Researcher: How does a nanobody grip a site where acidic and polar groups, which shed water reluctantly, lie among aromatic rings? The target is a WD40 repeat-like protein from Rhizoctonia solani.

Target: MVVHEGHTDTINSVTFSPDGKSVVSGSDDNTVRMWNANSSSPIGEPLEGHSSYVQSVSYSPLGNLIASGSWDNTIRLWDPSTGQQSGDILKGDHTFFSVAFAPDAKLIASGGGSSYSPTGSAVQLWDVQTRKAALILT

Starting nanobody: QVQLVESGGGLVQAGGSLRLSCVVSGSISKKAIMGWYRQAPGKQRELVAAINPADPTFYVDSVKGRFTISKDNAKKTVYLQMNSLKPEDTADYFCNLEDYGLPRTSVWGQGTQVTVSS

Modeller: Typically by pairing polar groups while covering the rings. All structures and outcomes here are computed predictions, not measurements. Numbering is sequential along each chain, not an antibody scheme. Each trial is compared with the template, the best design so far.

Researcher: Is Y100R, in CDR3, predicted to be better, worse or a tie?

Modeller: Worse. Tyr100 lies against the target's Trp71 and Phe97, and with arginine the binder cannot be placed reliably. This aromatic patch probably prefers a ring to a charge.

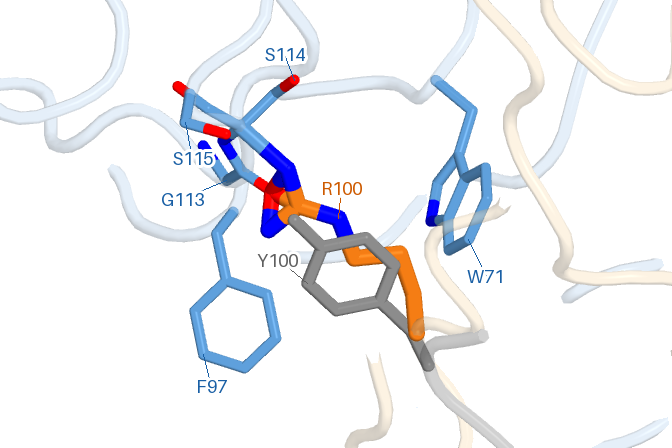
Y100R near target Trp71 and Phe97, with the old side chain gray, the new one orange and target residues blue. Each close-up shows one of several predicted models, with close polar atoms joined by dashes; some don't hold up in repeat predictions, and the text doesn't count them.

Researcher: Does K31L/P53S/N96E/E98L, spanning all three CDRs, favour or disfavour complex formation?

Modeller: It is predicted to disfavour it strongly. Lys31 forms a salt bridge with target Asp28 and hydrogen bonds to Asn12 and Gln55, which leucine cannot do. Pro53 meets target Trp71, while Asn96 and Glu98 meet target Tyr116. The variant's placement is uncertain, and no single mutation can be blamed.

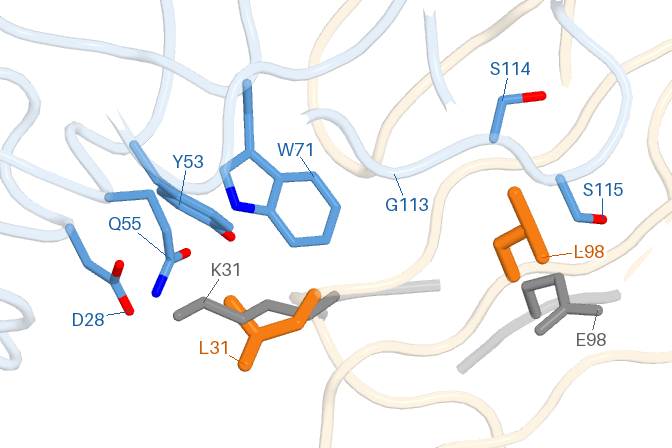
K31L and E98L, with target Asp28, Tyr53, Gln55, Trp71 and Ser115.

Researcher: What happens to affinity with P53R/L97K/E98G/Y100R, in CDR2 and CDR3?

Modeller: Predicted affinity falls. Pro53 and Tyr100 both cover target Trp71, while Glu98 and, marginally, Leu97 touch target Tyr116. No dependable arrangement emerges. Y100R is unfavourable alone, so it may account for the loss.

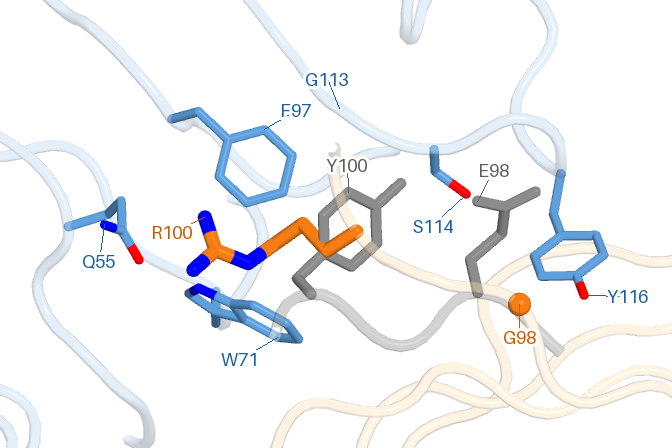
Y100R and E98G, with target Trp71, Phe97 and Tyr116.

Researcher: Could K31I/P56N, in CDR1 and CDR2, weaken the interaction?

Modeller: Yes, weakening is predicted. Isoleucine cannot supply Lys31's polar bonds, and asparagine replaces a rigid proline resting against target Asp72 and Asn73. Either could matter, and the new contacts cannot be resolved.

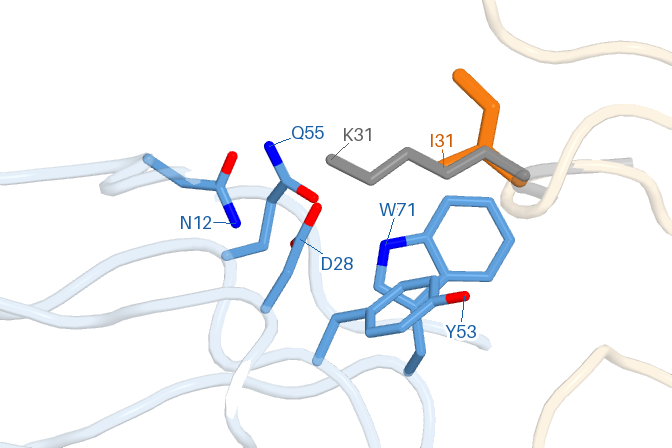
K31I, with target Asn12, Asp28, Tyr53, Gln55 and Trp71.

Researcher: Does P53I/F58Y, in CDR2, bind more or less avidly?

Modeller: About equally, by prediction. Phe58 touches target Pro118, and tyrosine also reaches Asp93, Tyr116 and Ser117. However, Ile53 loses proline's contact with target Trp71. The changes may cancel, or both may matter little.

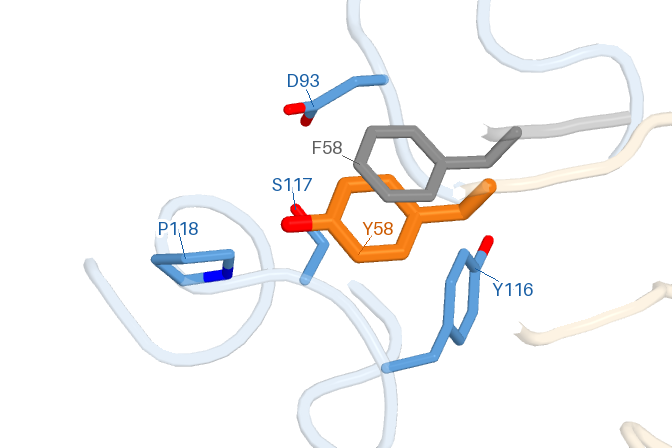
F58Y, with target Asp93, Tyr116, Ser117 and Pro118.

Researcher: Is N96R/E98D, in CDR3, beneficial for engagement?

Modeller: Yes, it is predicted to help, and becomes the template. Arg96 gives up asparagine's hydrogen bonds to target Tyr116 and only grazes that loop. Asp98, however, hydrogen-bonds to target Ser115 and Tyr116, where glutamate merely touched Tyr116. The shorter acid may fit the loop better, though neither mutation is tried alone.

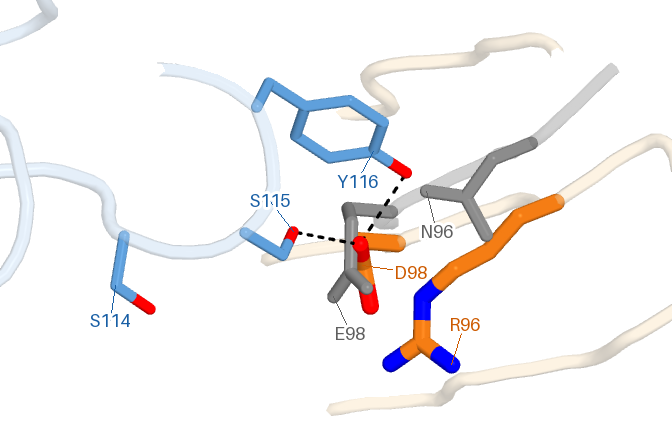
E98D and N96R, with target Ser114, Ser115 and Tyr116.

Researcher: How would you rate K30P/K31L/F58W/R96K, across the three CDRs?

Modeller: Far worse in the prediction. Lys30 pairs with target Asp9 and Asp28, and Lys31 with Asp28, so both charges facing this acidic patch disappear. That is a plausible cause, but Phe58's contact with target Pro118 and Arg96's light touch may also be disturbed. The modelled complex is too uncertain to tell.

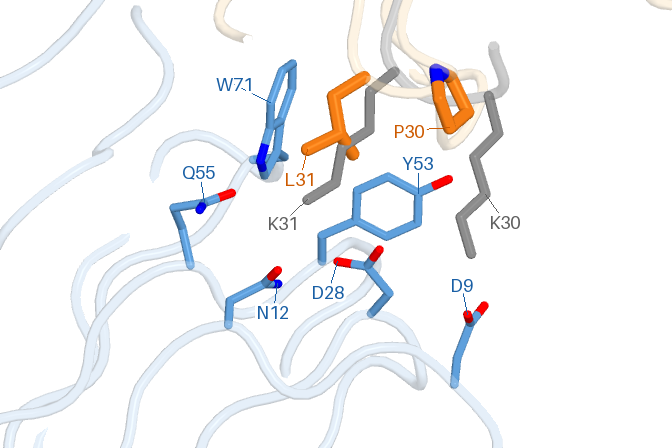
K31L and K30P, with target Asp9, Asn12, Asp28 and Tyr53.

Researcher: Is complex formation favoured by K30T/P56V, in CDR1 and CDR2?

Modeller: It is predicted to be disfavoured. Thr30 keeps a backbone hydrogen bond to target Tyr53 but loses both salt bridges, and Lys31 lets go of target Gln55. Val56 meets target Asp72 and Asn73, where this template's proline only brushes Asn73. The lost charge pairing probably outweighs that gain.

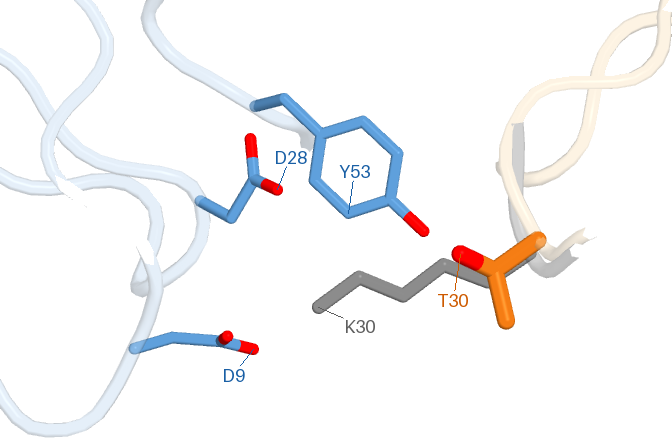
K30T, with target Asp9, Asp28 and Tyr53.

Researcher: What does N52Q, in CDR2, do to affinity?

Modeller: Predicted affinity holds about steady, so the template stays. Asn52 skims target Trp71, Asn73 and Thr95. The longer glutamine hydrogen-bonds to Asn73, and the binder's Tyr100 gains a bond to the backbone of target Gly113. Such bonds may do little more than replace those to water.

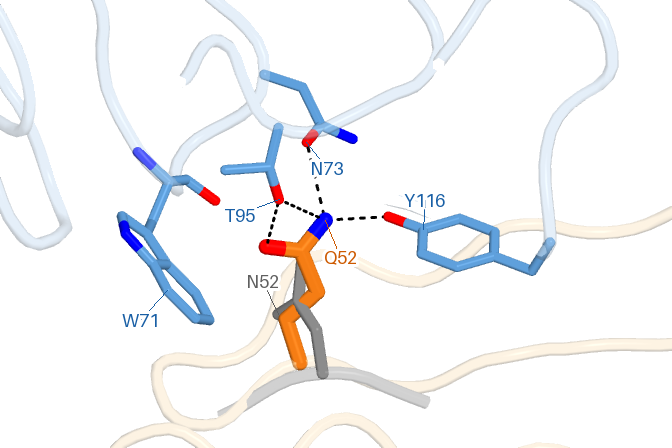
N52Q, with target Trp71, Asn73, Thr95 and Tyr116.

Researcher: Might K31R/N52Q/P56L/F58V, in CDR1 and CDR2, weaken the interaction?

Modeller: Unlikely; it is predicted to strengthen it greatly, and becomes the template. Arg31 keeps lysine's links to target Asp28 and Asn12 and its contact with Tyr53 and Trp71, though not the Gln55 bond. Gln52 now hydrogen-bonds to target Asn73, Tyr116 and the Trp71 backbone. Leu56 settles against target Asp72 and Asn73, position 58 trades target Pro118 for Tyr116, and the binder's Pro53 gains target Tyr53. N52Q alone is a tie, so the gain presumably needs some of the other mutations.

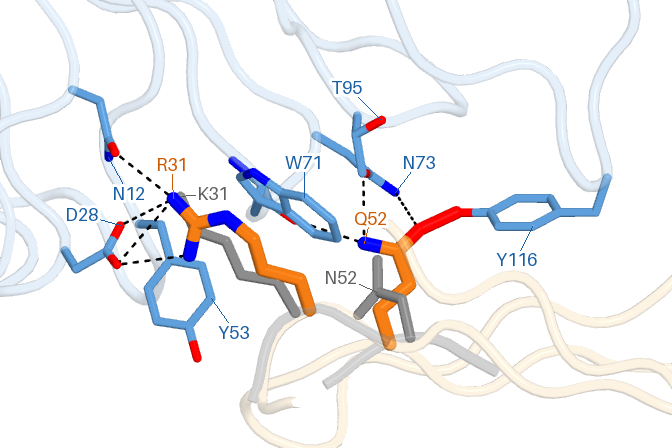
K31R and N52Q, with target Asn12, Asp28, Trp71, Asn73 and Tyr116.

Researcher: Does R31Q, in CDR1, bind more or less avidly?

Modeller: Less avidly, the prediction says. Glutamine still lies against target Tyr53 and Trp71 but loses the Asp28 salt bridge and Asn12 hydrogen bond. Covering the rings seems insufficient without a positive tip, which also fits the earlier variants with leucine or isoleucine here.

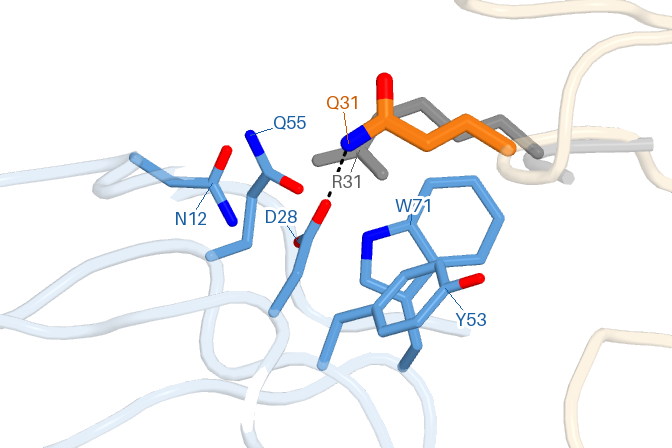
R31Q, with target Asn12, Asp28, Tyr53 and Trp71.

Researcher: Does Q52I, in CDR2, benefit engagement?

Modeller: No, it is predicted to make little difference, and glutamine stays. Isoleucine keeps contact with target Tyr116 but drops all of glutamine's hydrogen bonds. Binder Pro53 and Ala54 pick up target Ser52, while Leu56 exchanges target Asn73 for Ser51. Either these shifts compensate or the bonds contribute little.

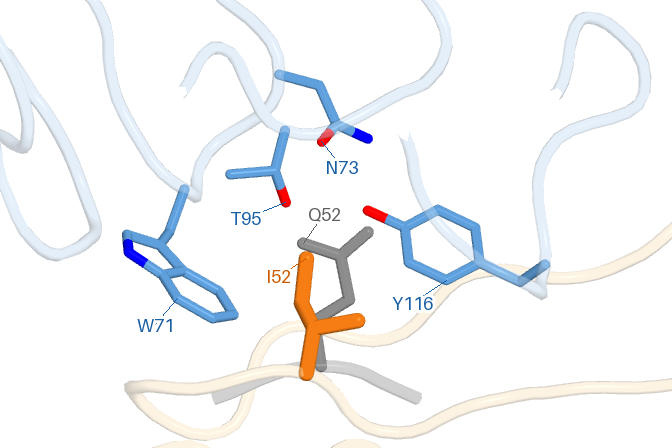
Q52I, with target Trp71, Asn73, Thr95 and Tyr116.

Researcher: Is I33L, in CDR1, better, worse or a tie?

Modeller: It is predicted to be worse. Both isomers touch target Trp71 and Tyr116. Leucine adds target Ser114, and the binder's Tyr100 gains a bond to the Gly113 backbone, so the contacts do not explain the decline. Isoleucine's branching near the backbone may simply fit better.

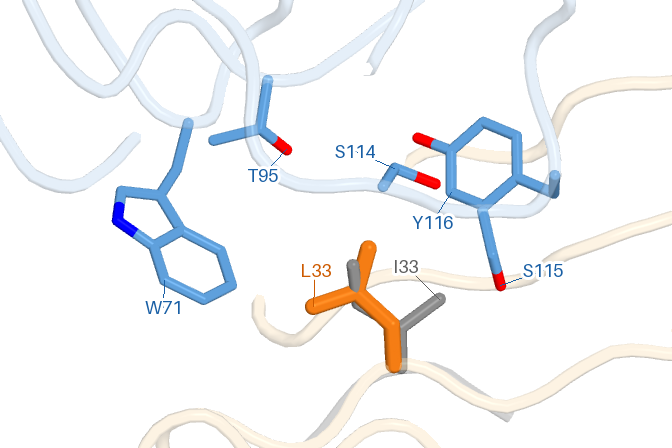
I33L, with target Trp71, Ser114 and Tyr116.

Researcher: Does S106D, in CDR3, favour or disfavour the complex?

Modeller: It is predicted to favour it, and joins the template. Neither serine nor aspartate makes lasting contact with the target, so the contacts offer no explanation. An effect on the loop's shape or charge is conceivable.

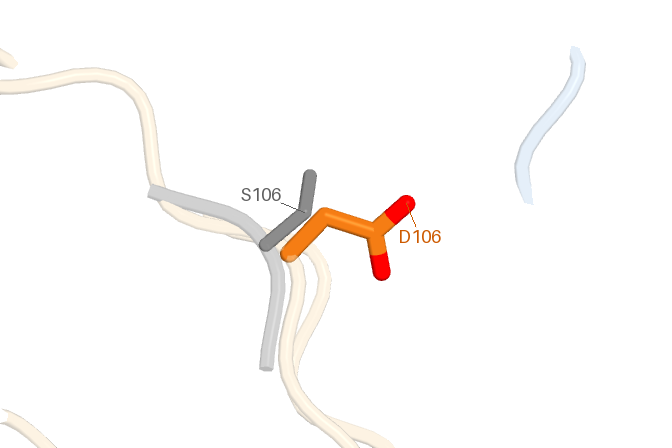
S106D, with no target residue close enough to be drawn.

Researcher: What happens to affinity with I33L/V58M/R96D/Y100F, across the three CDRs?

Modeller: Predicted affinity falls sharply. Leu33 keeps target Tyr116 but loses Trp71 and Ser115. Asp96 bonds to target Tyr116, replacing arginine's bond in this template to the Ser115 backbone. Met58 and Phe100 preserve their predecessors' contacts. Elsewhere, Gln52 loses its bonds to target Trp71 and Tyr116, while Arg31 gains target Gln55 and framework Tyr37 gains Tyr116. I33L is unfavourable alone and may contribute, as might repulsion between the binder's Asp96 and Asp98.

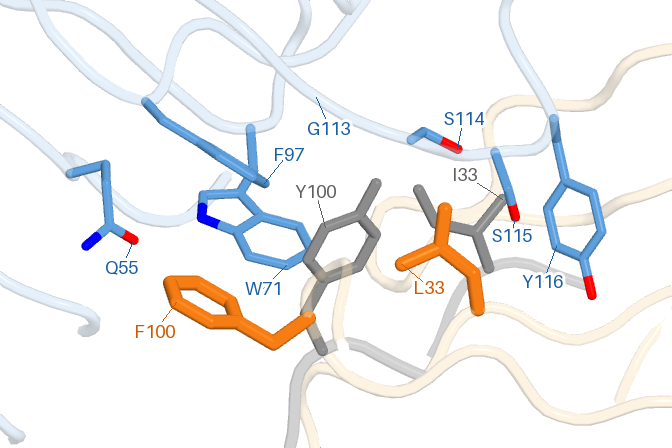
Y100F and I33L, with target Trp71, Phe97, Ser115 and Tyr116.

Researcher: Which design is best overall?

Modeller: The one carrying K31R/N52Q/P56L/F58V/N96R/E98D/S106D. It is predicted to bind far better than the start, with a confidently modelled interface.

Its sequence: QVQLVESGGGLVQAGGSLRLSCVVSGSISKRAIMGWYRQAPGKQRELVAAIQPADLTVYVDSVKGRFTISKDNAKKTVYLQMNSLKPEDTADYFCRLDDYGLPRTDVWGQGTQVTVSS

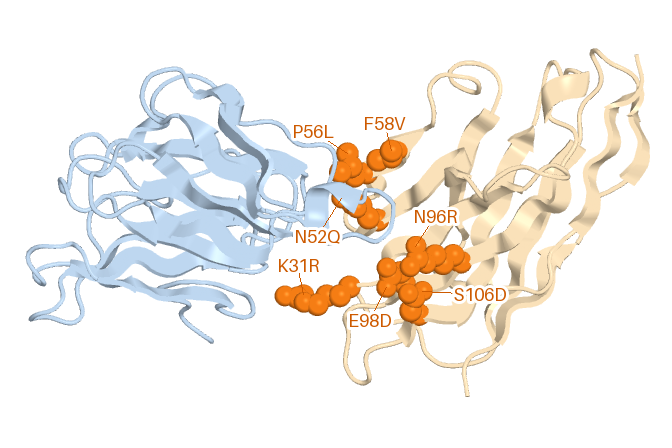
The whole final complex, with the target pale blue, the binder pale orange and side chains that differ from the start as orange spheres.

Researcher: What does this target want from a binder?

Modeller: The predictions favour long, positive side chains at binder positions 30 and 31, pairing with target Asp9 and Asp28 while lying against Tyr53. They favour isoleucine at 33, between target Trp71 and Tyr116, and an aromatic ring at 100, against Trp71 and Phe97.

Binder Leu47, Ala50 and Val58 give target Tyr116 a nonpolar surround, and Leu56 covers target Asp72 and Asn73. Binder Tyr37, Arg96 and Asp98 hydrogen-bond to target Ser115. The mutations at 56, 58, 96 and 98 are supported only in combination, while Asp106 helps without direct contact. Position 52 tolerates polar or nonpolar side chains.

The predictions argue against removing the positive charge at 31, and probably at 30, and against leucine at 33 or arginine at 100. Extra contacts alone do not guarantee a better prediction.